Shaping a nanobody against RNA polymerase subunit epsilon

An arginine stands out at this site on the target, DNA-directed RNA polymerase subunit epsilon from Lactobacillaceae. The starting nanobody surrounds it with residues from its framework and two of its binding loops, CDR2 and CDR3. All structures and outcomes here are computed, and none is measured.

Target sequence: MIYKVLYQPNPQENPKRESTKSLYLNANTEAEVRDLIRDNTSYTVEYIQPLAGKHLEFEQKEPGFKITEFK

Starting nanobody: QVQLVESGGGMVQPGGSLRLSCAASGFTVSDHPMAWVRRAPGKGPEWVSTIIGERGLAYYADSVKGRFTISRDNAKNTLYLQMNSLKPEDTALYYCARDDHFRPYDPLYGLSYWGQGTQVTVSS

Folding the sequences together gives this model.
């Protein structure tokens, strides 16, 4: 399943709307998504969205859509 | 089917307070970024506030920061906007909306579902 992850890339700074980033992961569960982010980055996760159907199709058409892989 | 119904608007004097409610059905409010947007007479929509994530992290437009507080009650599946120190320029139709395609610099971009709005009028 594809997940969209909203995160703050710098844990040393107070969160701002404008500093929020997104990435896309292929994973089986939300717990696996959290484990992947914890194990491979220092990001602070704000929100995890499972993408399916029309929402996934919309995101896949956006310029720069890319599945992040950690390995 | 997704529905959003705002309530709690009314007339209030400058300096007064109101609490707006947005009852959601067809989805769980904590599963999506949720926003308040307002439309003043003769103007386009203006983003007011967003609440996001399981922990309920909140962001505000500069024009309302320190005066407005976004919150939600997950047991009631309801979003709130507490508005304090109201000013005449806060007069607007207030909508709640669900954000399905969050963008940092364009807070209106991903707002896919909207309520009908509730009128707030601030005048003496």

Numbering runs sequentially along each chain, not by an antibody scheme. Each round makes a replacement in the working design, the best nanobody so far, and is judged against it.

Round 1. What does changing arginine 98 to threonine, at the base of CDR3, do? Prediction: It underperforms in silico and is dropped. Arg98 only grazes target His55, and the threonine variant cannot be placed reliably on the target, so the contacts offer no explanation.

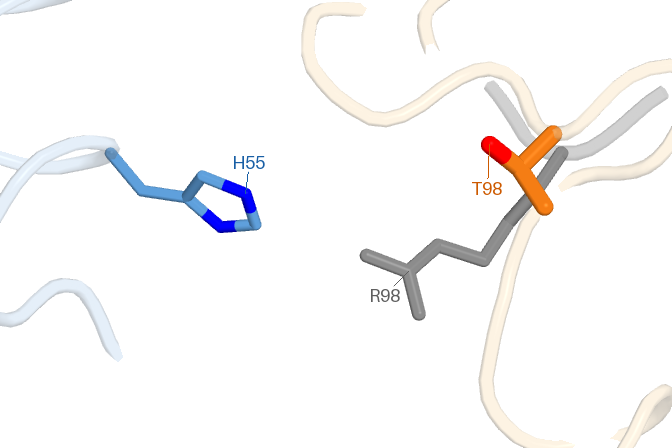
Arginine 98 to threonine near target His55, with the old side chain gray, the new one orange and the target's residues blue. Here and below, any dashes link polar atoms that lie close in one sampled model; the text follows the consensus of the predictions, so the two can differ.

Round 2. How does histidine 101 to alanine, in CDR3, fare? Prediction: It is far inferior by the score, so histidine stays. His101 rests against His55, Phe58 and Glu59 on a target helix and hydrogen-bonds to Glu59. The alanine variant has no dependable modelled position, plausibly because a methyl group supplies neither the ring's surface nor its polar nitrogens.

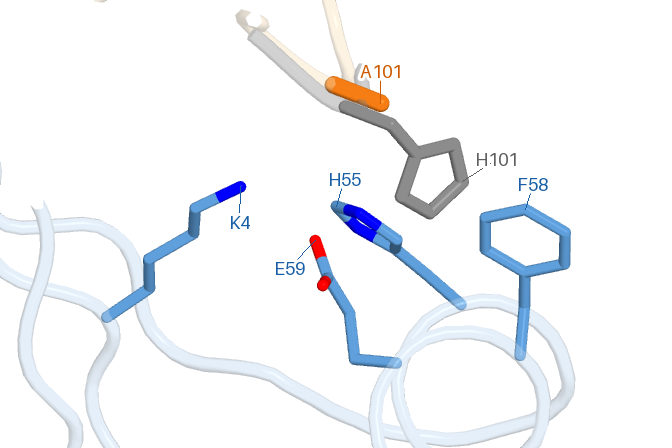
Histidine 101 to alanine, with target Lys4, His55, Phe58 and Glu59.

Round 3. What comes of histidine 32 to leucine in CDR1? Prediction: The replacement is expected to diminish binding and is set aside. His32 just brushes target Tyr47, whereas leucine lies against both Tyr47 and Gln49. However, binder His101 stops packing against target Glu59, so the local gain may come at a cost to CDR3.

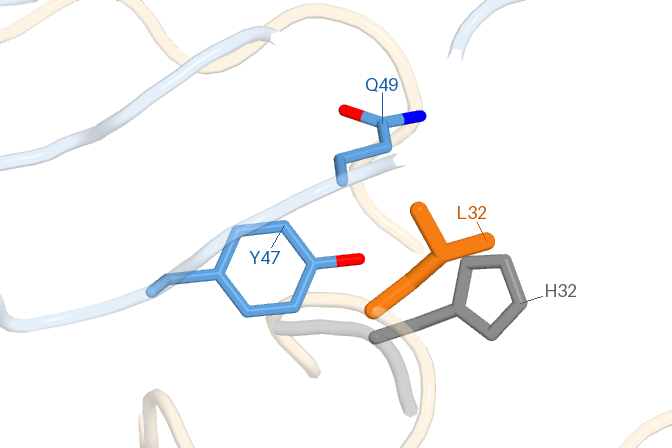
Histidine 32 to leucine, beside target Tyr47 and Gln49.

Round 4. What about reversing a charge, with arginine 98 to glutamate? Prediction: The variant is inferior by the score, and Arg98 remains. Its faint contact with target His55 disappears, and binder His101 again loses its packing against target Glu59. Since threonine also sets the design back, arginine may help by supporting the shape of CDR3.

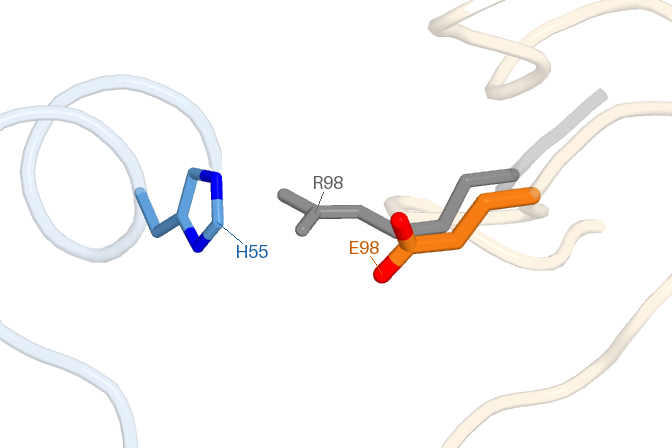
Arginine 98 to glutamate, near target His55.

Round 5. How does the design respond to aspartate 106 to lysine in CDR3? Prediction: It outperforms the working design in silico, and Lys106 is carried forward. Both side chains only skim target Arg17. Elsewhere, binder Arg103 gains a salt bridge to target Glu59, while also nearing the like charge of target Lys4. The benefit may therefore be indirect, arising from how the loop presents Arg103.

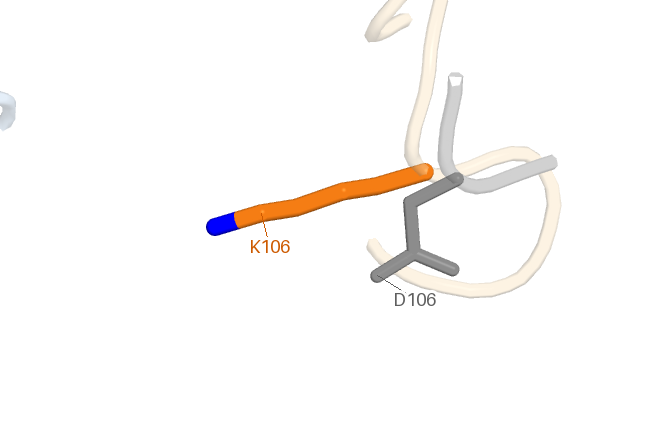
Aspartate 106 to lysine, with no target residue near enough to draw.

Round 6. What is the effect of proline 33 to valine in CDR1? Prediction: This is computed to boost binding, and Val33 joins the working design. Both residues sit against target Tyr47, so the contacts do not explain the gain. Branched valine may fit the aromatic ring better, or free the backbone from proline's constraint.

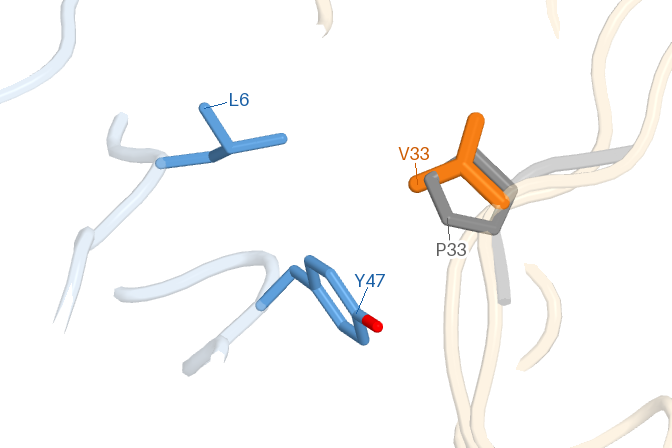
Proline 33 to valine, with target Leu6 and Tyr47.

Round 7. What follows from tyrosine 105 to phenylalanine in CDR3? Prediction: The two are about level by the score, and Tyr105 stays. Either ring leans on target Glu18, which suggests that the tyrosine hydroxyl adds little in this working design.

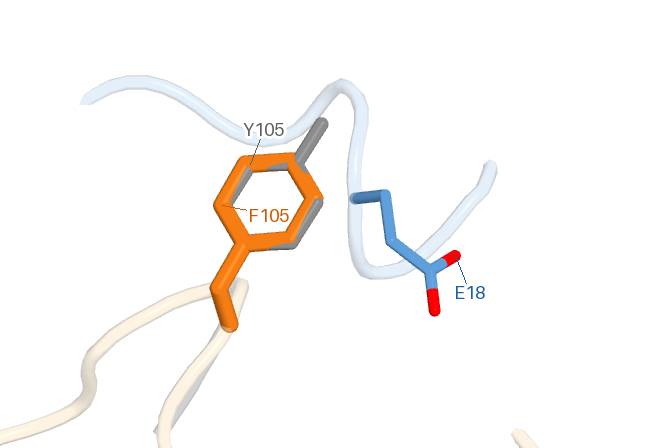
Tyrosine 105 to phenylalanine, beside target Glu18.

Round 8. How does aspartate 100 to asparagine, in CDR3, compare? Prediction: Asparagine underperforms in silico and is not kept. Like aspartate, it makes a backbone hydrogen bond to target Gln49 and nestles against target His55. With the contacts unchanged, the cause is uncertain, though the negative charge may favor that histidine or steady the binder's own loop.

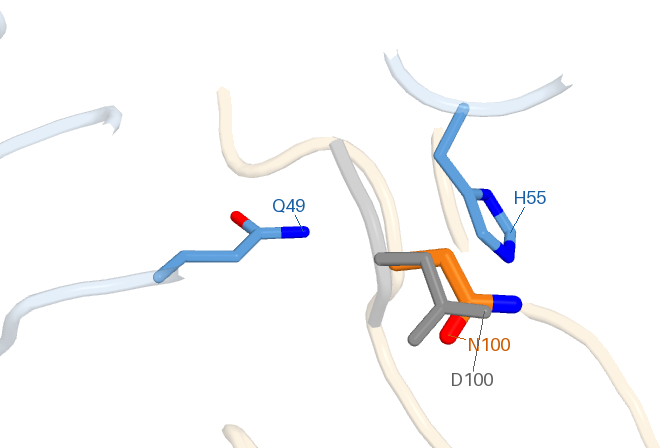
Aspartate 100 to asparagine, with target Gln49 and His55.

Round 9. What happens on changing tyrosine 105 to tryptophan? Prediction: Modelled binding diminishes, so tyrosine is retained. Tyr105 packs against target Glu18, but tryptophan finds no lasting contact. Given that phenylalanine is tolerated, the position seems to accommodate a single ring better than a bulky fused pair.

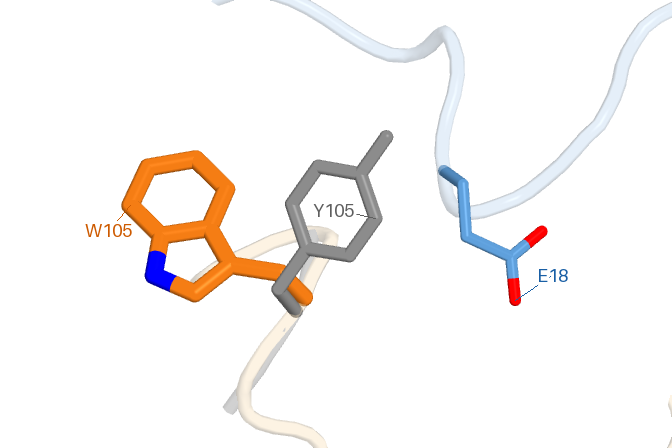
Tyrosine 105 to tryptophan, near target Glu18.

Round 10. Where does aspartate 100 to glutamate leave the design? Prediction: It is far inferior by the score, and Asp100 stays. Glutamate keeps the backbone bond to target Gln49 and trades packing against target His55 for a hydrogen bond, while binder His101 loses its own bond to His55. The longer side chain may be displacing its neighbor. Taken with asparagine, this suggests that both charge and short reach matter.

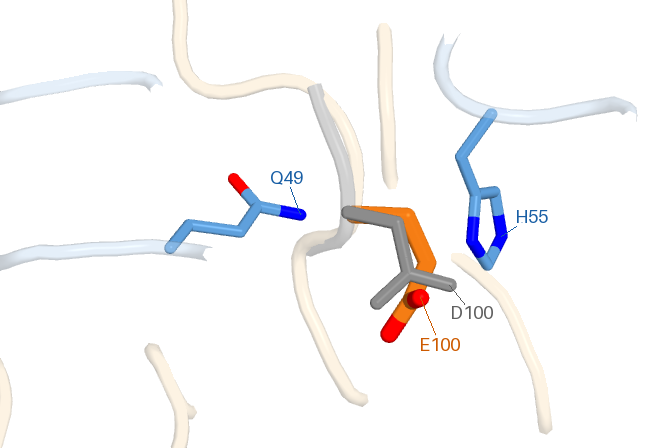
Aspartate 100 to glutamate, with target Gln49 and His55.

Round 11. What does arginine 55 to tyrosine do in the binder's CDR2? Prediction: Computed binding is essentially unchanged, and the replacement is not adopted. Arginine hydrogen-bonds to the backbone of target Val45, while tyrosine has no consistent partner. That bond appears to contribute little.

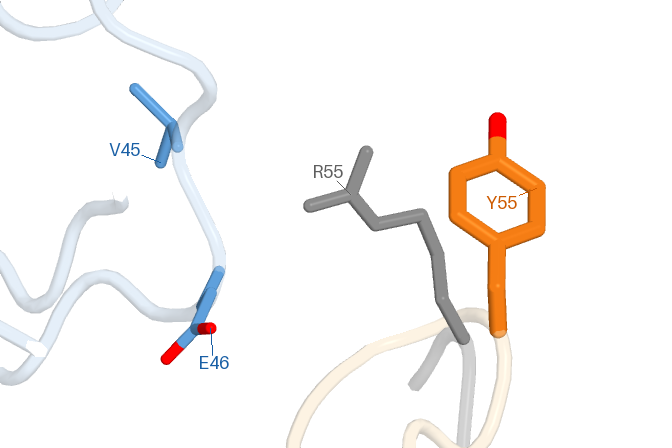
Arginine 55 to tyrosine, near target Val45 and Glu46.

Round 12. How does proline 104 to glycine, in CDR3, turn out? Prediction: It roughly ties in silico, so the working design stands. Glycine preserves the backbone hydrogen bond to target Arg17 but gives up proline's packing against target Glu18. Binder Tyr105 also slips off Glu18, and binder Arg103 off target Glu62. Binder Pro107 settles against Arg17, perhaps offsetting those losses.

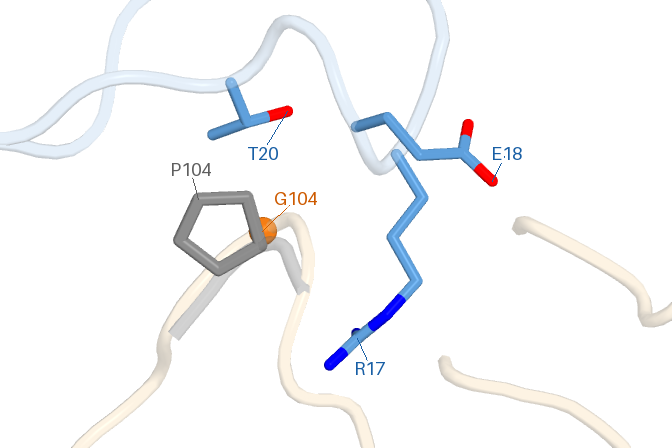
Proline 104 to glycine, with target Arg17, Glu18 and Thr20.

Round 13. What results from tyrosine 109 to glutamate in CDR3? Prediction: The replacement is expected to diminish binding and is discarded. Tyr109 lies against target Phe58 and hydrogen-bonds to target Glu62. Glutamate scarcely reaches Phe58 and lacks that bond, and its charge is probably unwelcome near the acidic Glu62.

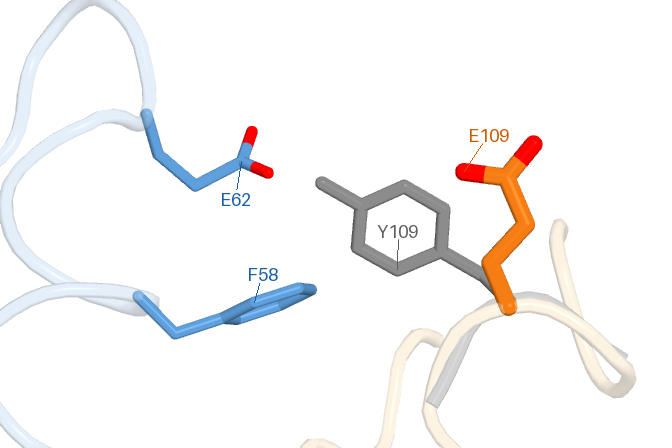
Tyrosine 109 to glutamate, with target Phe58 and Glu62.

Round 14. And tyrosine 109 to serine? Prediction: Serine underperforms by a wide margin in silico, leaving Tyr109 in place. It holds neither Phe58 nor Glu62 of the target, so a hydroxyl without the ring's reach seems insufficient. Binder Arg103 also loses its salt bridge to target Glu59, its packing against Glu62 and its proximity to target Lys4.

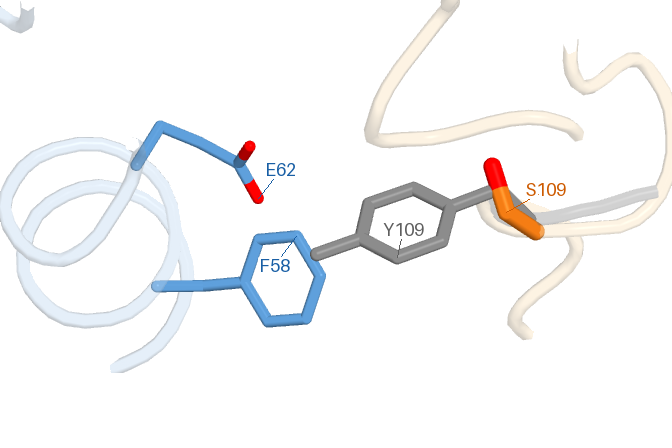
Tyrosine 109 to serine, with target Phe58 and Glu62.

Round 15. What is the outcome of proline 104 to arginine? Prediction: It is superior by the score, and Arg104 enters the working design. It keeps the backbone bond to target Arg17, adds a hydrogen bond to the backbone of target Glu18, and extends its packing from Glu18 to target Thr20 and Lys21. These gains apparently outweigh the nearby positive charge of Lys21 and the loss of binder Arg103's packing against target Glu62.

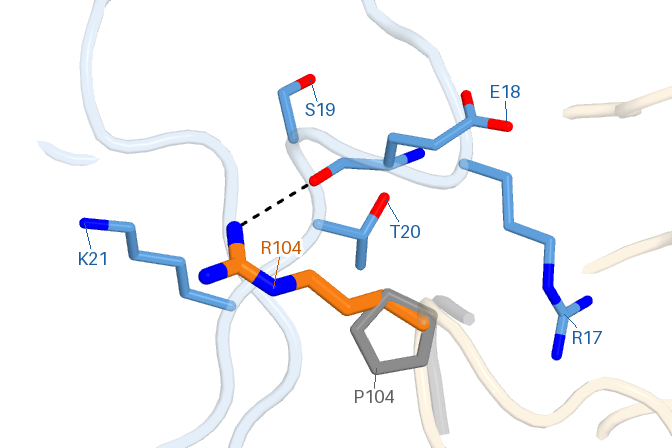
Proline 104 to arginine, with target Arg17, Glu18, Ser19, Thr20 and Lys21.

Round 16. How does arginine 104 to tyrosine fare? Prediction: It is computed to diminish binding sharply, so Arg104 stays. Tyrosine retains only the packing against target Glu18, losing the hydrogen bonds and the reach to target Thr20 and Lys21. Proline, glycine and arginine all allow the backbone bond to target Arg17, so its loss may be especially costly.

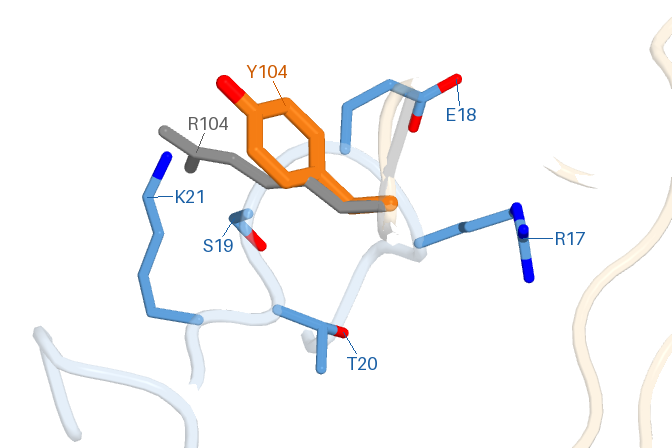
Arginine 104 to tyrosine, along the target stretch from Arg17 to Lys21.

Round 17. What about histidine 32 to tryptophan in CDR1? Prediction: It performs about the same in silico, and His32 remains. Where histidine grazes target Tyr47, the larger ring rests on target His55, and binder Tyr109 gains packing against target Glu62. As with leucine, extra contact from this position brings no net benefit.

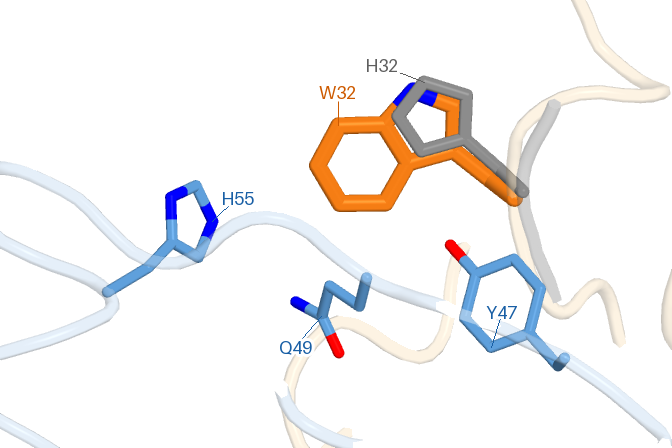
Histidine 32 to tryptophan, with target Tyr47, Gln49 and His55.

Round 18. What does tyrosine 109 to asparagine do? Prediction: The variant is far inferior by the score and is dropped. Asparagine hardly meets target Phe58 and makes no hydrogen bond to target Glu62, although binder Arg103 regains packing there. Along with glutamate and serine, it suggests that polarity alone cannot stand in for tyrosine's ring and well-placed hydroxyl.

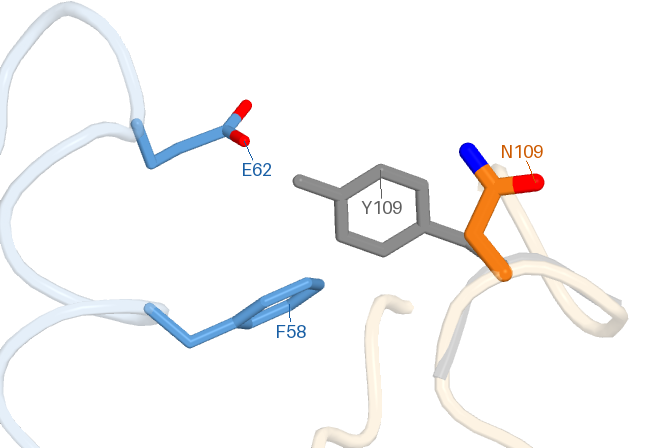
Tyrosine 109 to asparagine, with target Phe58 and Glu62.

Round 19. How does histidine 101 to leucine compare? Prediction: Leucine underperforms in silico, and His101 is kept. Packing against target His55, Phe58 and Glu59 survives, but the hydrogen bond to Glu59 goes, and binder Arg104 loses its packing against target Thr20. The setback is smaller than with alanine, implying that both bulk and hydrogen bonding count here.

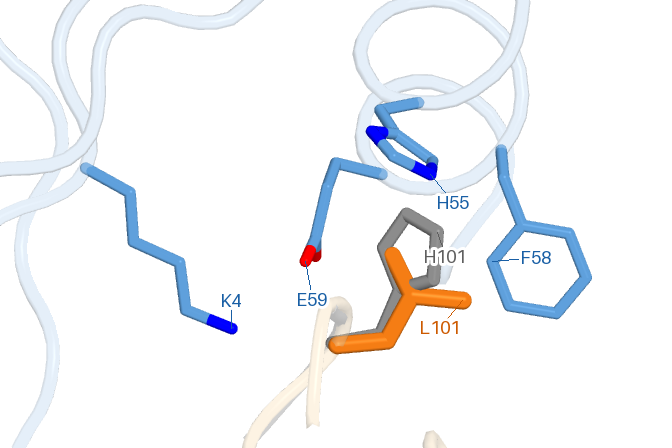
Histidine 101 to leucine, with target Lys4, His55, Phe58 and Glu59.

The best design overall comes from round 15 and combines proline 33 to valine, proline 104 to arginine and aspartate 106 to lysine. It is far superior to the starting nanobody by the score, and its interface is predicted with confidence.

Final nanobody: QVQLVESGGGMVQPGGSLRLSCAASGFTVSDHVMAWVRRAPGKGPEWVSTIIGERGLAYYADSVKGRFTISRDNAKNTLYLQMNSLKPEDTALYYCARDDHFRRYKPLYGLSYWGQGTQVTVSS

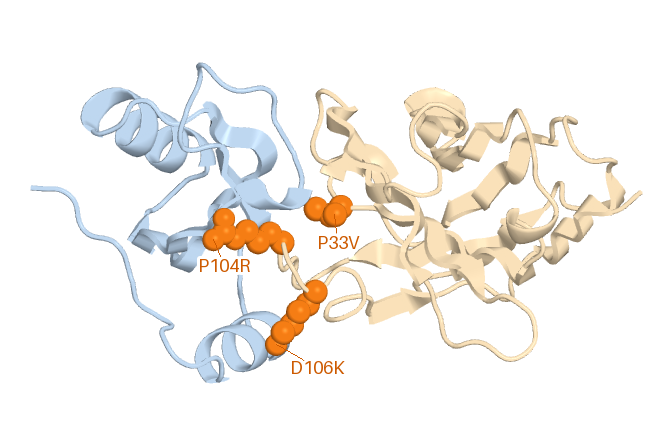
The whole final complex, with the target pale blue, the binder pale orange and the side chains that differ from the start as orange spheres.

What does this target want from a binder? The predictions favor a CDR3 that grips two patches. At the target helix bearing His55, Phe58, Glu59 and Glu62, they prefer rings that both pack and hydrogen-bond, as binder His101 and Tyr109 do, alongside a short acidic residue at binder position 100. Along target Arg17 to Lys21, they favor a long, hydrogen-bonding arginine at binder position 104 and a single aromatic ring at 105. They also prefer binder Val33 against target Tyr47, and binder Arg98 and Lys106, which probably act indirectly.

Binder Trp47, Thr50, Tyr59, Phe102 and Arg103 surround target Arg17 in the final model, though no round tests replacements for them. In the binder, the predictions argue against small or purely hydrophobic residues at 101, nonaromatic polar ones at 109, neutralizing or lengthening Asp100, tyrosine at 104 and tryptophan at 105. They also give no reward for added packing at position 32, and they disfavor new contacts that come at the expense of His101.